Biochemist: How does an antibody grip a patch where greasy side chains lie among acidic ones? Our target is the KilA-N domain of putative KilA-N domain-containing protein L33 from Acanthamoeba polyphaga mimivirus.

Its sequence is: RYTKCQYCDIYIIIDNENGYINITSLCSIISKKIGKEKTFKQWKKNKTSKEQVEEMAKLEKISEKKLFIDICSGPKKMQGKYIHPGLVTLVVHWISPEFAAKVSLWIEEW

The starting Fv is: VH: QVQLQESGPGLVKPSQTLSLTCSFSGFSAFLYGFAVGWIRQPSGKGLEWLAHIARKDKKYYNPSLKSRLTISKDTSKNQVSLKITSVTAADTAVYFCARIFMLANLILSWGQGTLVTVSS VL: DIQMTQSTSSLSASVGDRVTITCRASQSIRGRLNWYQQKPGKAVKLLIYWASNLESGVPSRFSGSGSGTDYTLTISSLQQEDFATYFCQQLSRGRITFGQGTKLEIK

Folding the sequences together gives this model.
Amino acid sequence: RYTKCQYCDIYIIIDNENGYINITSLCSIISKKIGKEKTFKQWKKNKTSKEQVEEMAKLEKISEKKLFIDICSGPKKMQGKYIHPGLVTLVVHWISPEFAAKVSLWIEEW
Amino acid sequence: QVQLQESGPGLVKPSQTLSLTCSFSGFSAFLYGFAVGWIRQPSGKGLEWLAHIARKDKKYYNPSLKSRLTISKDTSKNQVSLKITSVTAADTAVYFCARIFMLANLILSWGQGTLVTVSS
Amino acid sequence: DIQMTQSTSSLSASVGDRVTITCRASQSIRGRLNWYQQKPGKAVKLLIYWASNLESGVPSRFSGSGSGTDYTLTISSLQQEDFATYFCQQLSRGRITFGQGTKLEIK
């Protein structure tokens, strides 16, 4: 089950079971708007990103593997890599600092 | 199967403390961006949010009632409790437990409610 | 704090009618407006979330619209089972407020 949110000019898909956010979709939407392809897979390969994932896992007291969920079934529009909400701003900042500000405000307003 | 079940005293005398407990199952209540809380409805009237509690013991209270409200959780028992001090007849209502999806600004699930009457 | 106003407390209509219920926020809520249906003896049911998204299992005759401060719930062809009380709701900065409710009654 999913909640679909439109905040400013970005579209966010949230998994209602765990609160994890479809980062595949979000990266695709932002990449299209800035005219540069930036993917979650590319972000995840960076040394800084690996350190951020490790630190998030420590702070959340869960394994690094549990920060991510692959959804490969159900409606195709909802499939993709879902990530812990705490990582979303870090990924989006790597893509676009301007869009990262929007995501940060969305998180803060709840 | 998502379930939220309210437990309360039914009848409370004025000036006493009203205590409510929500027992829930079928979901993980204290994940990032989620909360469990309380909403009440006096007979024939609207809904009034009271409080909710999230992970790391983060608490949110209705400002108009904050001085009288205490919310707490017992994560190991999947329970959330609310206390309302110094009750009056105005506190007579059906009390609902609710699963709140703060990240998405909405209420996912509601309990069936329990009536609490404040009367001498 | 953001106050939610449903100016109509009661509305009478007949089966087959098109019904519109309104909700106004005291300041912009940027589309974060949800609609709930309440019937006696039943759990409160989410109908519409984020102004216009239909919750799963809700009949397509229900729709929502609006932005900024002004929002509407529309039932395109009223059915017998739609007689209920309807509430709008917002959540902002950890605080929840509801409209006063609009009771939809059979004419």

Structural biologist: The structures and binding effects here all come from computation, so they are plausible estimates rather than measurements. HC and LC mark the binder's heavy and light chains, each numbered sequentially. At the start, the third HC loop lies against target Ile14, Trp106 and Trp110, while binder arginines pair with target Glu60 and Glu109.

Biochemist: What happens to binding with HC Phe101 to Leu, Met102 to Leu and Leu103 to Trp?

Structural biologist: It is predicted to improve, and this variant becomes the current lead. HC Leu103 touches target Ile14, Gly19, Pro85, Trp106 and Trp110. The larger indole trades Gly19 and Pro85 for Ile12, Ile21 and Ile107, and the residue's backbone hydrogen-bonds to target Trp106. HC Leu101 keeps target Ile14 and exchanges Asn16 and Gly19 for Thr3, while HC Leu102 stays on target Trp110. Better hydrophobic filling is plausible, but three residues and the pose change together.

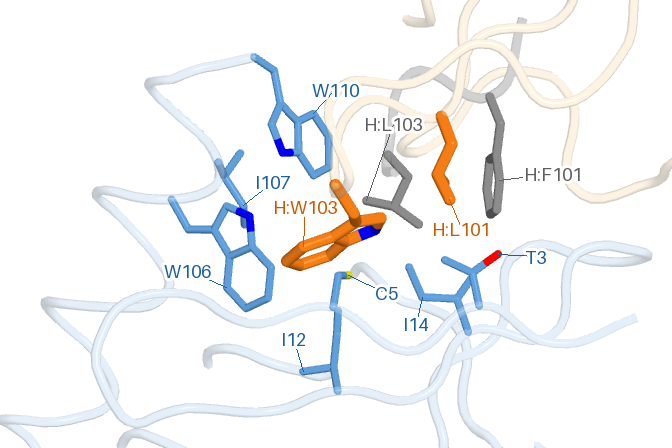
HC Leu103 to Trp and Phe101 to Leu, with old side chains gray, new ones orange, and target residues including Ile12, Ile14 and Trp106 blue. The close-ups each come from a single predicted structure, whose polar contacts are dashed; the text goes by what most predictions agree on, which may be fewer bonds.

Biochemist: With HC Tyr32 to Val, would the binder hold more firmly?

Structural biologist: No, about as firmly in the prediction, so the lead stands. Valine covers target Pro85 and Trp110 as tyrosine does, suggesting that the aromatic ring is dispensable.

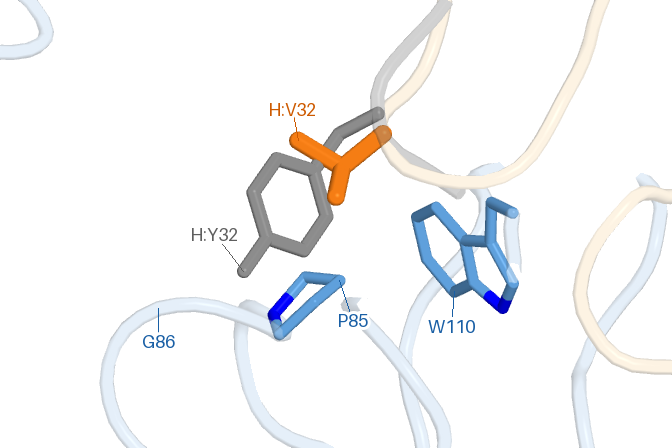
HC Tyr32 to Val beside target Pro85, Gly86 and Trp110.

Biochemist: Is it worth combining HC Phe27 to Asn, HC Tyr60 to Val and LC Arg30 to Lys?

Structural biologist: Not for binding; no change is expected, and none is kept. The two aromatics give up only glancing contacts. The lysine loses arginine's salt bridge to target Glu109, so that bridge may be expendable, or offset by new hydrogen bonds elsewhere.

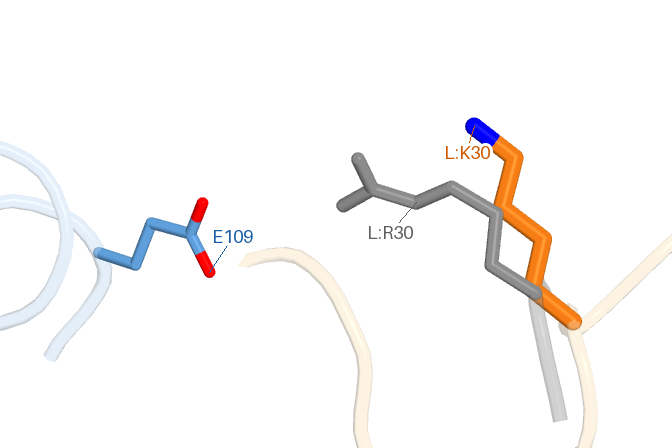
LC Arg30 to Lys near target Glu109.

Biochemist: What does HC Trp103 to Leu do by itself?

Structural biologist: Predicted binding deteriorates, so tryptophan stays. Leucine retains the backbone hydrogen bond to target Trp106 but loses Ile12, Ile21 and Ile107, settling by Gly19 and Pro85. The indole's reach into those isoleucines appears to matter.

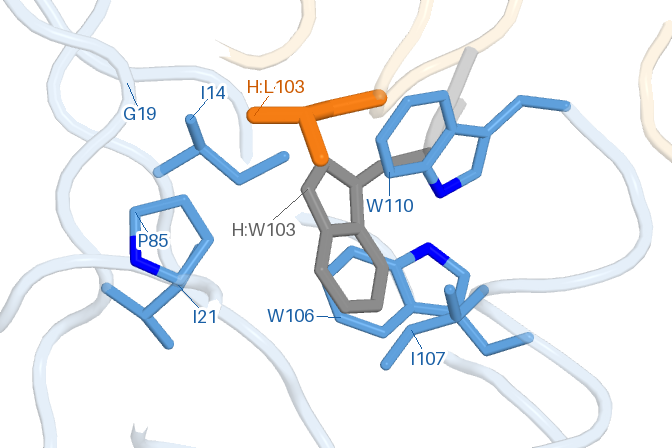
HC Trp103 to Leu among target Ile14, Ile21, Trp106 and Ile107.

Biochemist: Would HC Leu106 to Asn give a firmer hold?

Structural biologist: Yes, slightly firmer as modelled, and it joins the current lead. Neither side chain contacts the target consistently. Backbone hydrogen bonds appear from LC Arg93 to target Glu109 and from LC Gly94 to target Trp110, so the benefit may be indirect.

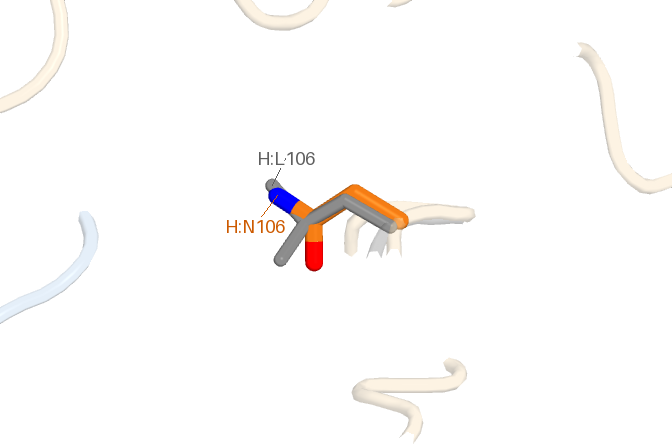
HC Leu106 to Asn, with no target residue close enough to draw.

Biochemist: Are HC Lys58 to Glu, HC Trp103 to Leu and LC Arg30 to Ser worth making together?

Structural biologist: Probably not; binding is predicted to fall sharply. The leucine holds only target Ile14, Trp106 and Trp110, the serine drops the bridge to target Glu109, and the binder shifts. HC position 58 has no stable contact either way. The damage cannot be divided among the three.

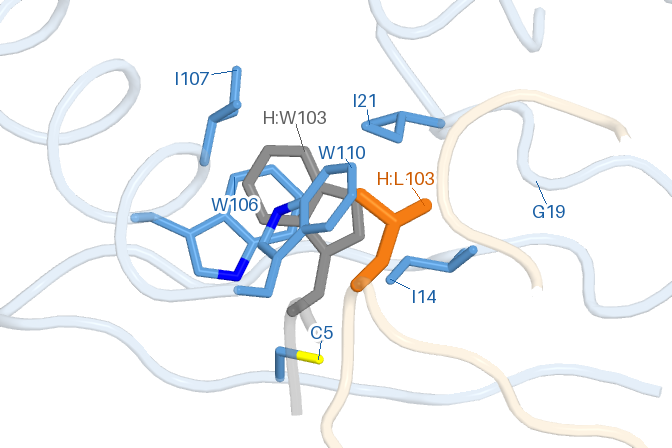
HC Trp103 to Leu with target Cys5, Ile14, Trp106 and Trp110.

Biochemist: What happens when the binder carries HC Leu31 to Thr, Phe34 to Ser and Leu102 to Arg?

Structural biologist: Binding is expected to weaken. The threonine and arginine gain hydrogen bonds to the backbones of target Asn18 and Glu109, respectively, but serine loses phenylalanine's contact with target Ile14 and Gly19. The pose moves, and HC Trp103 leaves target Ile12. The polar gains apparently fail to repay the lost packing.

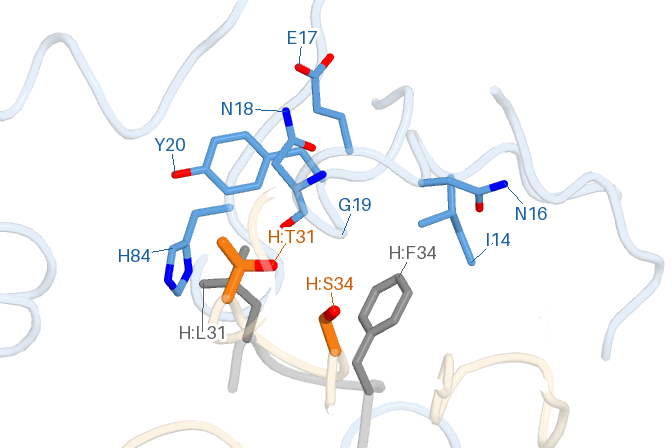
HC Leu31 to Thr and Phe34 to Ser near target Ile14, Asn18 and Gly19.

Biochemist: Would the grip be tighter with HC Ala104 to Ile?

Structural biologist: No, it is predicted to be far weaker. Alanine just grazes target Thr3 and Cys5, and a bulky, branched side chain may not fit there. That is a guess, because this variant yields no reliable model of the complex.

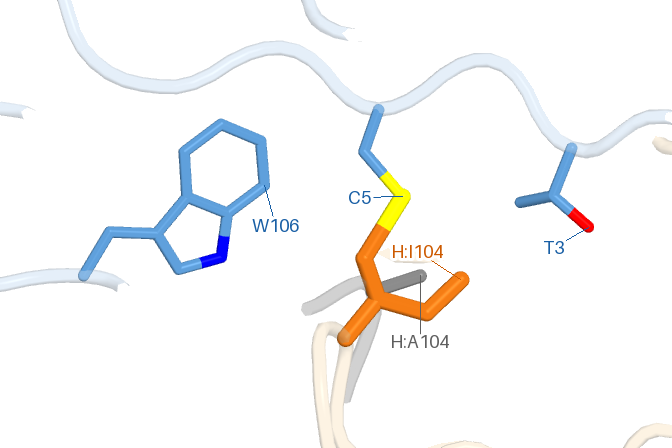
HC Ala104 to Ile near target Thr3, Cys5 and Trp106.

Biochemist: How about HC Leu101 to Phe, HC Trp103 to Leu and LC Gly31 to Asn? Worth it?

Structural biologist: Probably not; computed binding falls. The phenylalanine adds target Asn16, but the leucine misses target Ile12, Ile21 and Ile107, and the new asparagine finds no lasting partner. The loss resembles that from replacing the tryptophan alone.

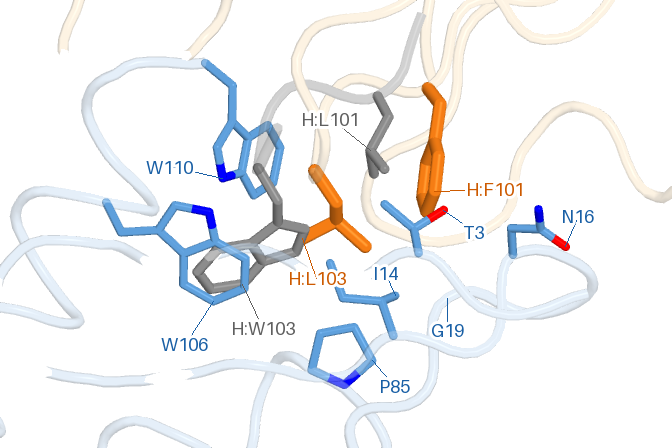
HC Trp103 to Leu and Leu101 to Phe with target Thr3, Ile14, Asn16 and Trp106.

Biochemist: What do HC Leu102 to Phe and Trp103 to Leu do to binding?

Structural biologist: It deteriorates in the prediction. The phenylalanine still rests on target Trp110 but loses its position's backbone hydrogen bond. In the altered pose, HC positions 34, 101 and 103 all leave target Ile14. An aromatic ring next door seems no substitute for the indole.

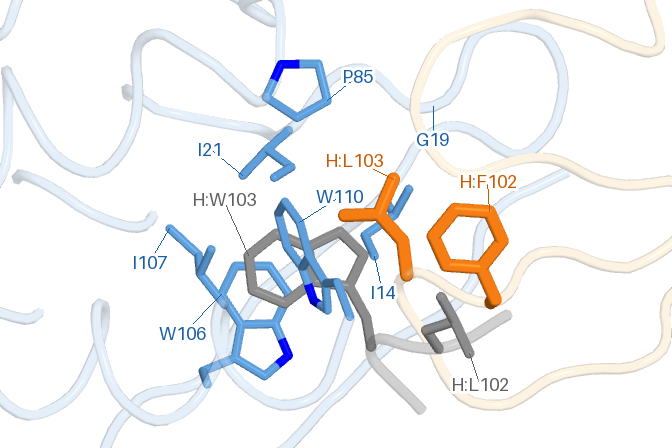
HC Trp103 to Leu and Leu102 to Phe with target Ile14, Pro85 and Trp110.

Biochemist: Now that the lead carries HC Asn106, would HC Trp103 to Leu alone hold more firmly?

Structural biologist: No, the modelled hold is again weaker. Target Ile12, Ile21 and Ile107 drop out of reach, and HC Phe34 and Leu101 lose target Ile14. The tryptophan may also help seat its neighbours.

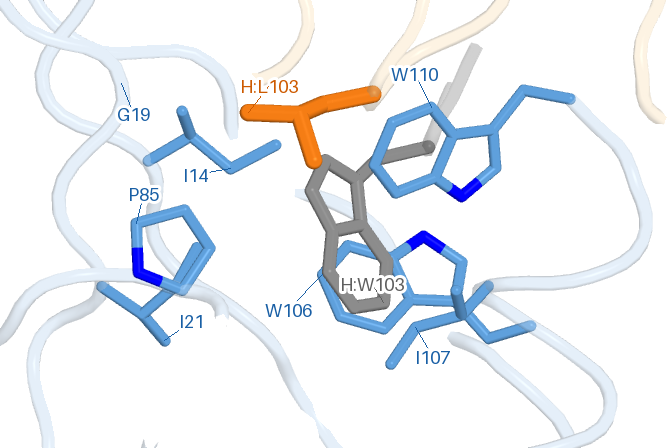
HC Trp103 to Leu beside target Ile14, Gly19, Ile21 and Ile107.

Biochemist: Is HC Trp103 to Leu worthwhile alongside HC Asn106 to Gln?

Structural biologist: Probably not; a fall in binding is expected. Glutamine merely brushes target Thr3, while leucine gives up the same isoleucines as before. There is no sign of a rescue.

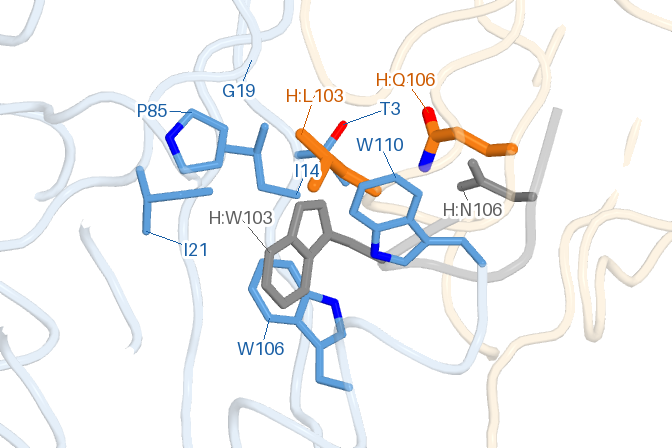
HC Trp103 to Leu and Asn106 to Gln with target Thr3, Ile14 and Trp106.

Biochemist: What happens with HC Arg55 to Ser plus Trp103 to Leu?

Structural biologist: Predicted binding drops steeply. On top of leucine's usual losses, serine removes the salt bridge to target Glu60. Since this fares worse than the leucine alone, the charge pair probably contributes.

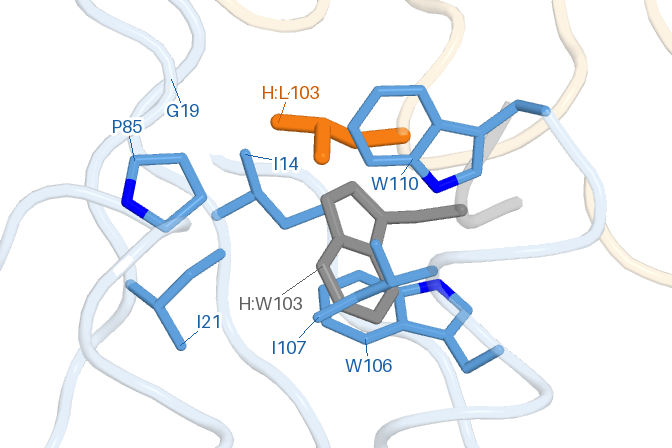
HC Trp103 to Leu amid target Ile14, Ile21, Pro85 and Trp110.

Biochemist: Would HC Phe27 to Asp with Arg55 to His hold the target more firmly?

Structural biologist: No, far less firmly by the prediction. Histidine, shorter and mostly uncharged, hardly reaches target Glu60, and aspartate loses a faint contact with target Asn16 and Glu17. HC Lys56 takes over the bridge to Glu60, but contacts with target Ile14 and Trp110 are lost elsewhere. Neither replacement can take the blame alone.

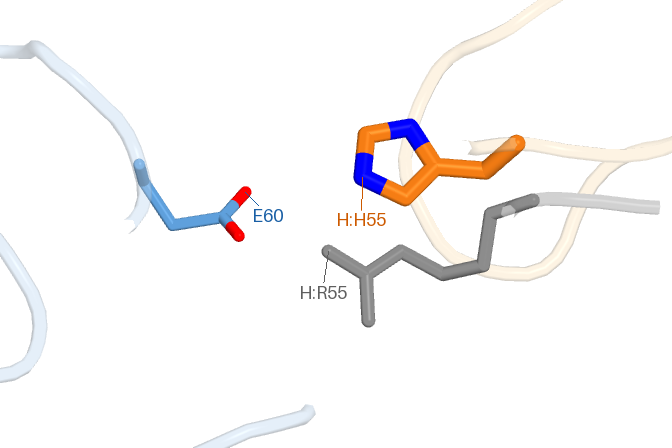
HC Arg55 to His near target Glu60.

Biochemist: Is it worth trying HC Trp103 to Met, LC Arg32 to Thr and LC Trp50 to Tyr?

Structural biologist: Probably not; binding is predicted to decline. The tyrosine extends contact from target Gln6 to Tyr7 and Cys8, hydrogen-bonding to the latter's backbone. However, methionine misses the same isoleucines as leucine, and threonine loses arginine's contact with target Tyr7 and its bridge to Glu109.

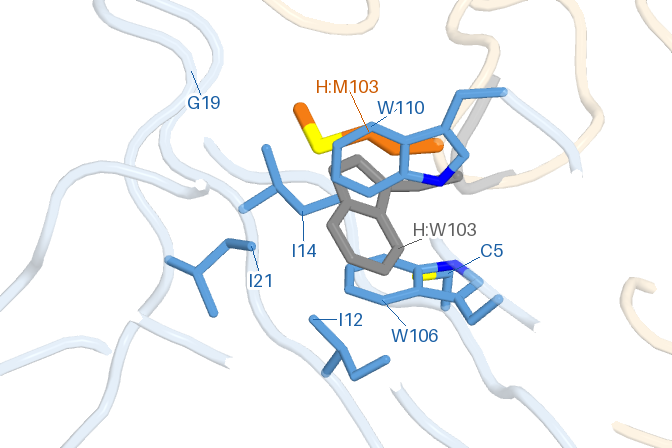
HC Trp103 to Met among target Ile12, Ile14, Ile21 and Trp106.

Biochemist: How does binding respond to HC Trp103 to Phe with LC Arg32 to His?

Structural biologist: It is expected to deteriorate greatly, so the current lead still stands. Although aromatic, phenylalanine also fails to reach target Ile12, Ile21 and Ile107. Histidine leaves target Tyr7 and only skims Glu109. Both losses may count.

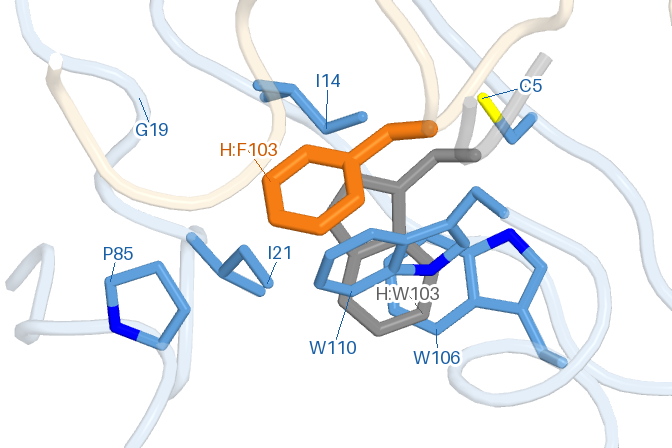
HC Trp103 to Phe with target Ile14, Pro85, Trp106 and Trp110.

Biochemist: Would HC Tyr32 to Leu and Lys56 to Tyr tighten the hold?

Structural biologist: Yes, slightly, according to the prediction, and both enter the current lead. The leucine keeps target Pro85 and Trp110 but not Ile107, and HC position 56 has no persistent contact before or after. HC Leu31 moves from target Asn18 to Tyr20 and His84. These contacts do not clearly explain the gain or say which replacement supplies it.

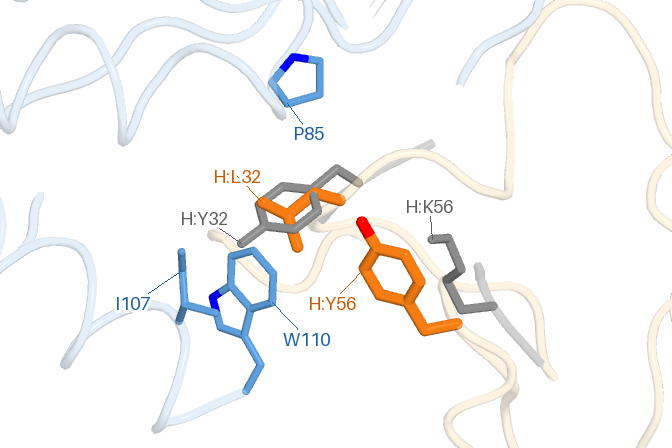
HC Tyr32 to Leu and Lys56 to Tyr, with target Pro85, Ile107 and Trp110.

Biochemist: Which design comes out best overall?

Structural biologist: That one, with a confidently modelled interface and far better predicted binding than the start. It carries HC Tyr32 to Leu, Lys56 to Tyr, Phe101 to Leu, Met102 to Leu, Leu103 to Trp and Leu106 to Asn, with the LC unchanged.

Its sequence is: VH: QVQLQESGPGLVKPSQTLSLTCSFSGFSAFLLGFAVGWIRQPSGKGLEWLAHIARYDKKYYNPSLKSRLTISKDTSKNQVSLKITSVTAADTAVYFCARILLWANNILSWGQGTLVTVSS VL: DIQMTQSTSSLSASVGDRVTITCRASQSIRGRLNWYQQKPGKAVKLLIYWASNLESGVPSRFSGSGSGTDYTLTISSLQQEDFATYFCQQLSRGRITFGQGTKLEIK

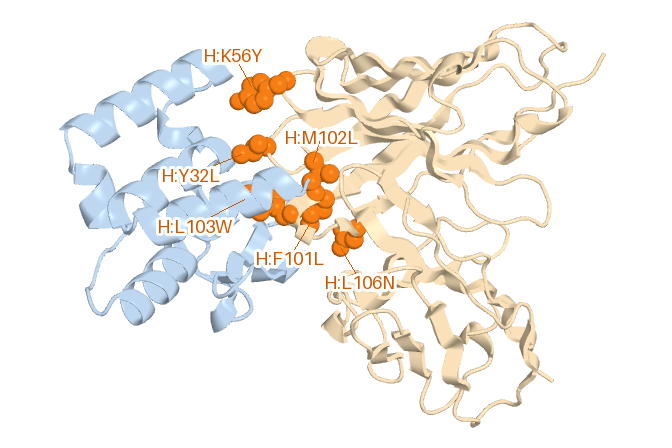
The whole final complex, with the target pale blue, the binder pale orange and side chains that differ from the start as orange spheres.

Biochemist: So what does this target want from a binder?

Structural biologist: The predictions most clearly favor tryptophan at HC 103, reaching target Ile12, Ile14 and Ile21 beside Trp106 and Trp110. Around it, the best design places nonpolar side chains: HC Phe34 and Leu101 on target Ile14, HC Leu102 on target Trp110, and HC Leu31 and Leu32 on target Pro85. HC position 32 needs no aromatic ring.

They also favor keeping HC Arg55 opposite target Glu60 and LC Arg32 opposite target Glu109, though that evidence comes from combined replacements; LC Arg30 looks more negotiable. They favor a small alanine over isoleucine at HC 104. What they argue against is shrinking the tryptophan, shortening those two arginines, or trading hydrophobic packing for extra hydrogen bonds.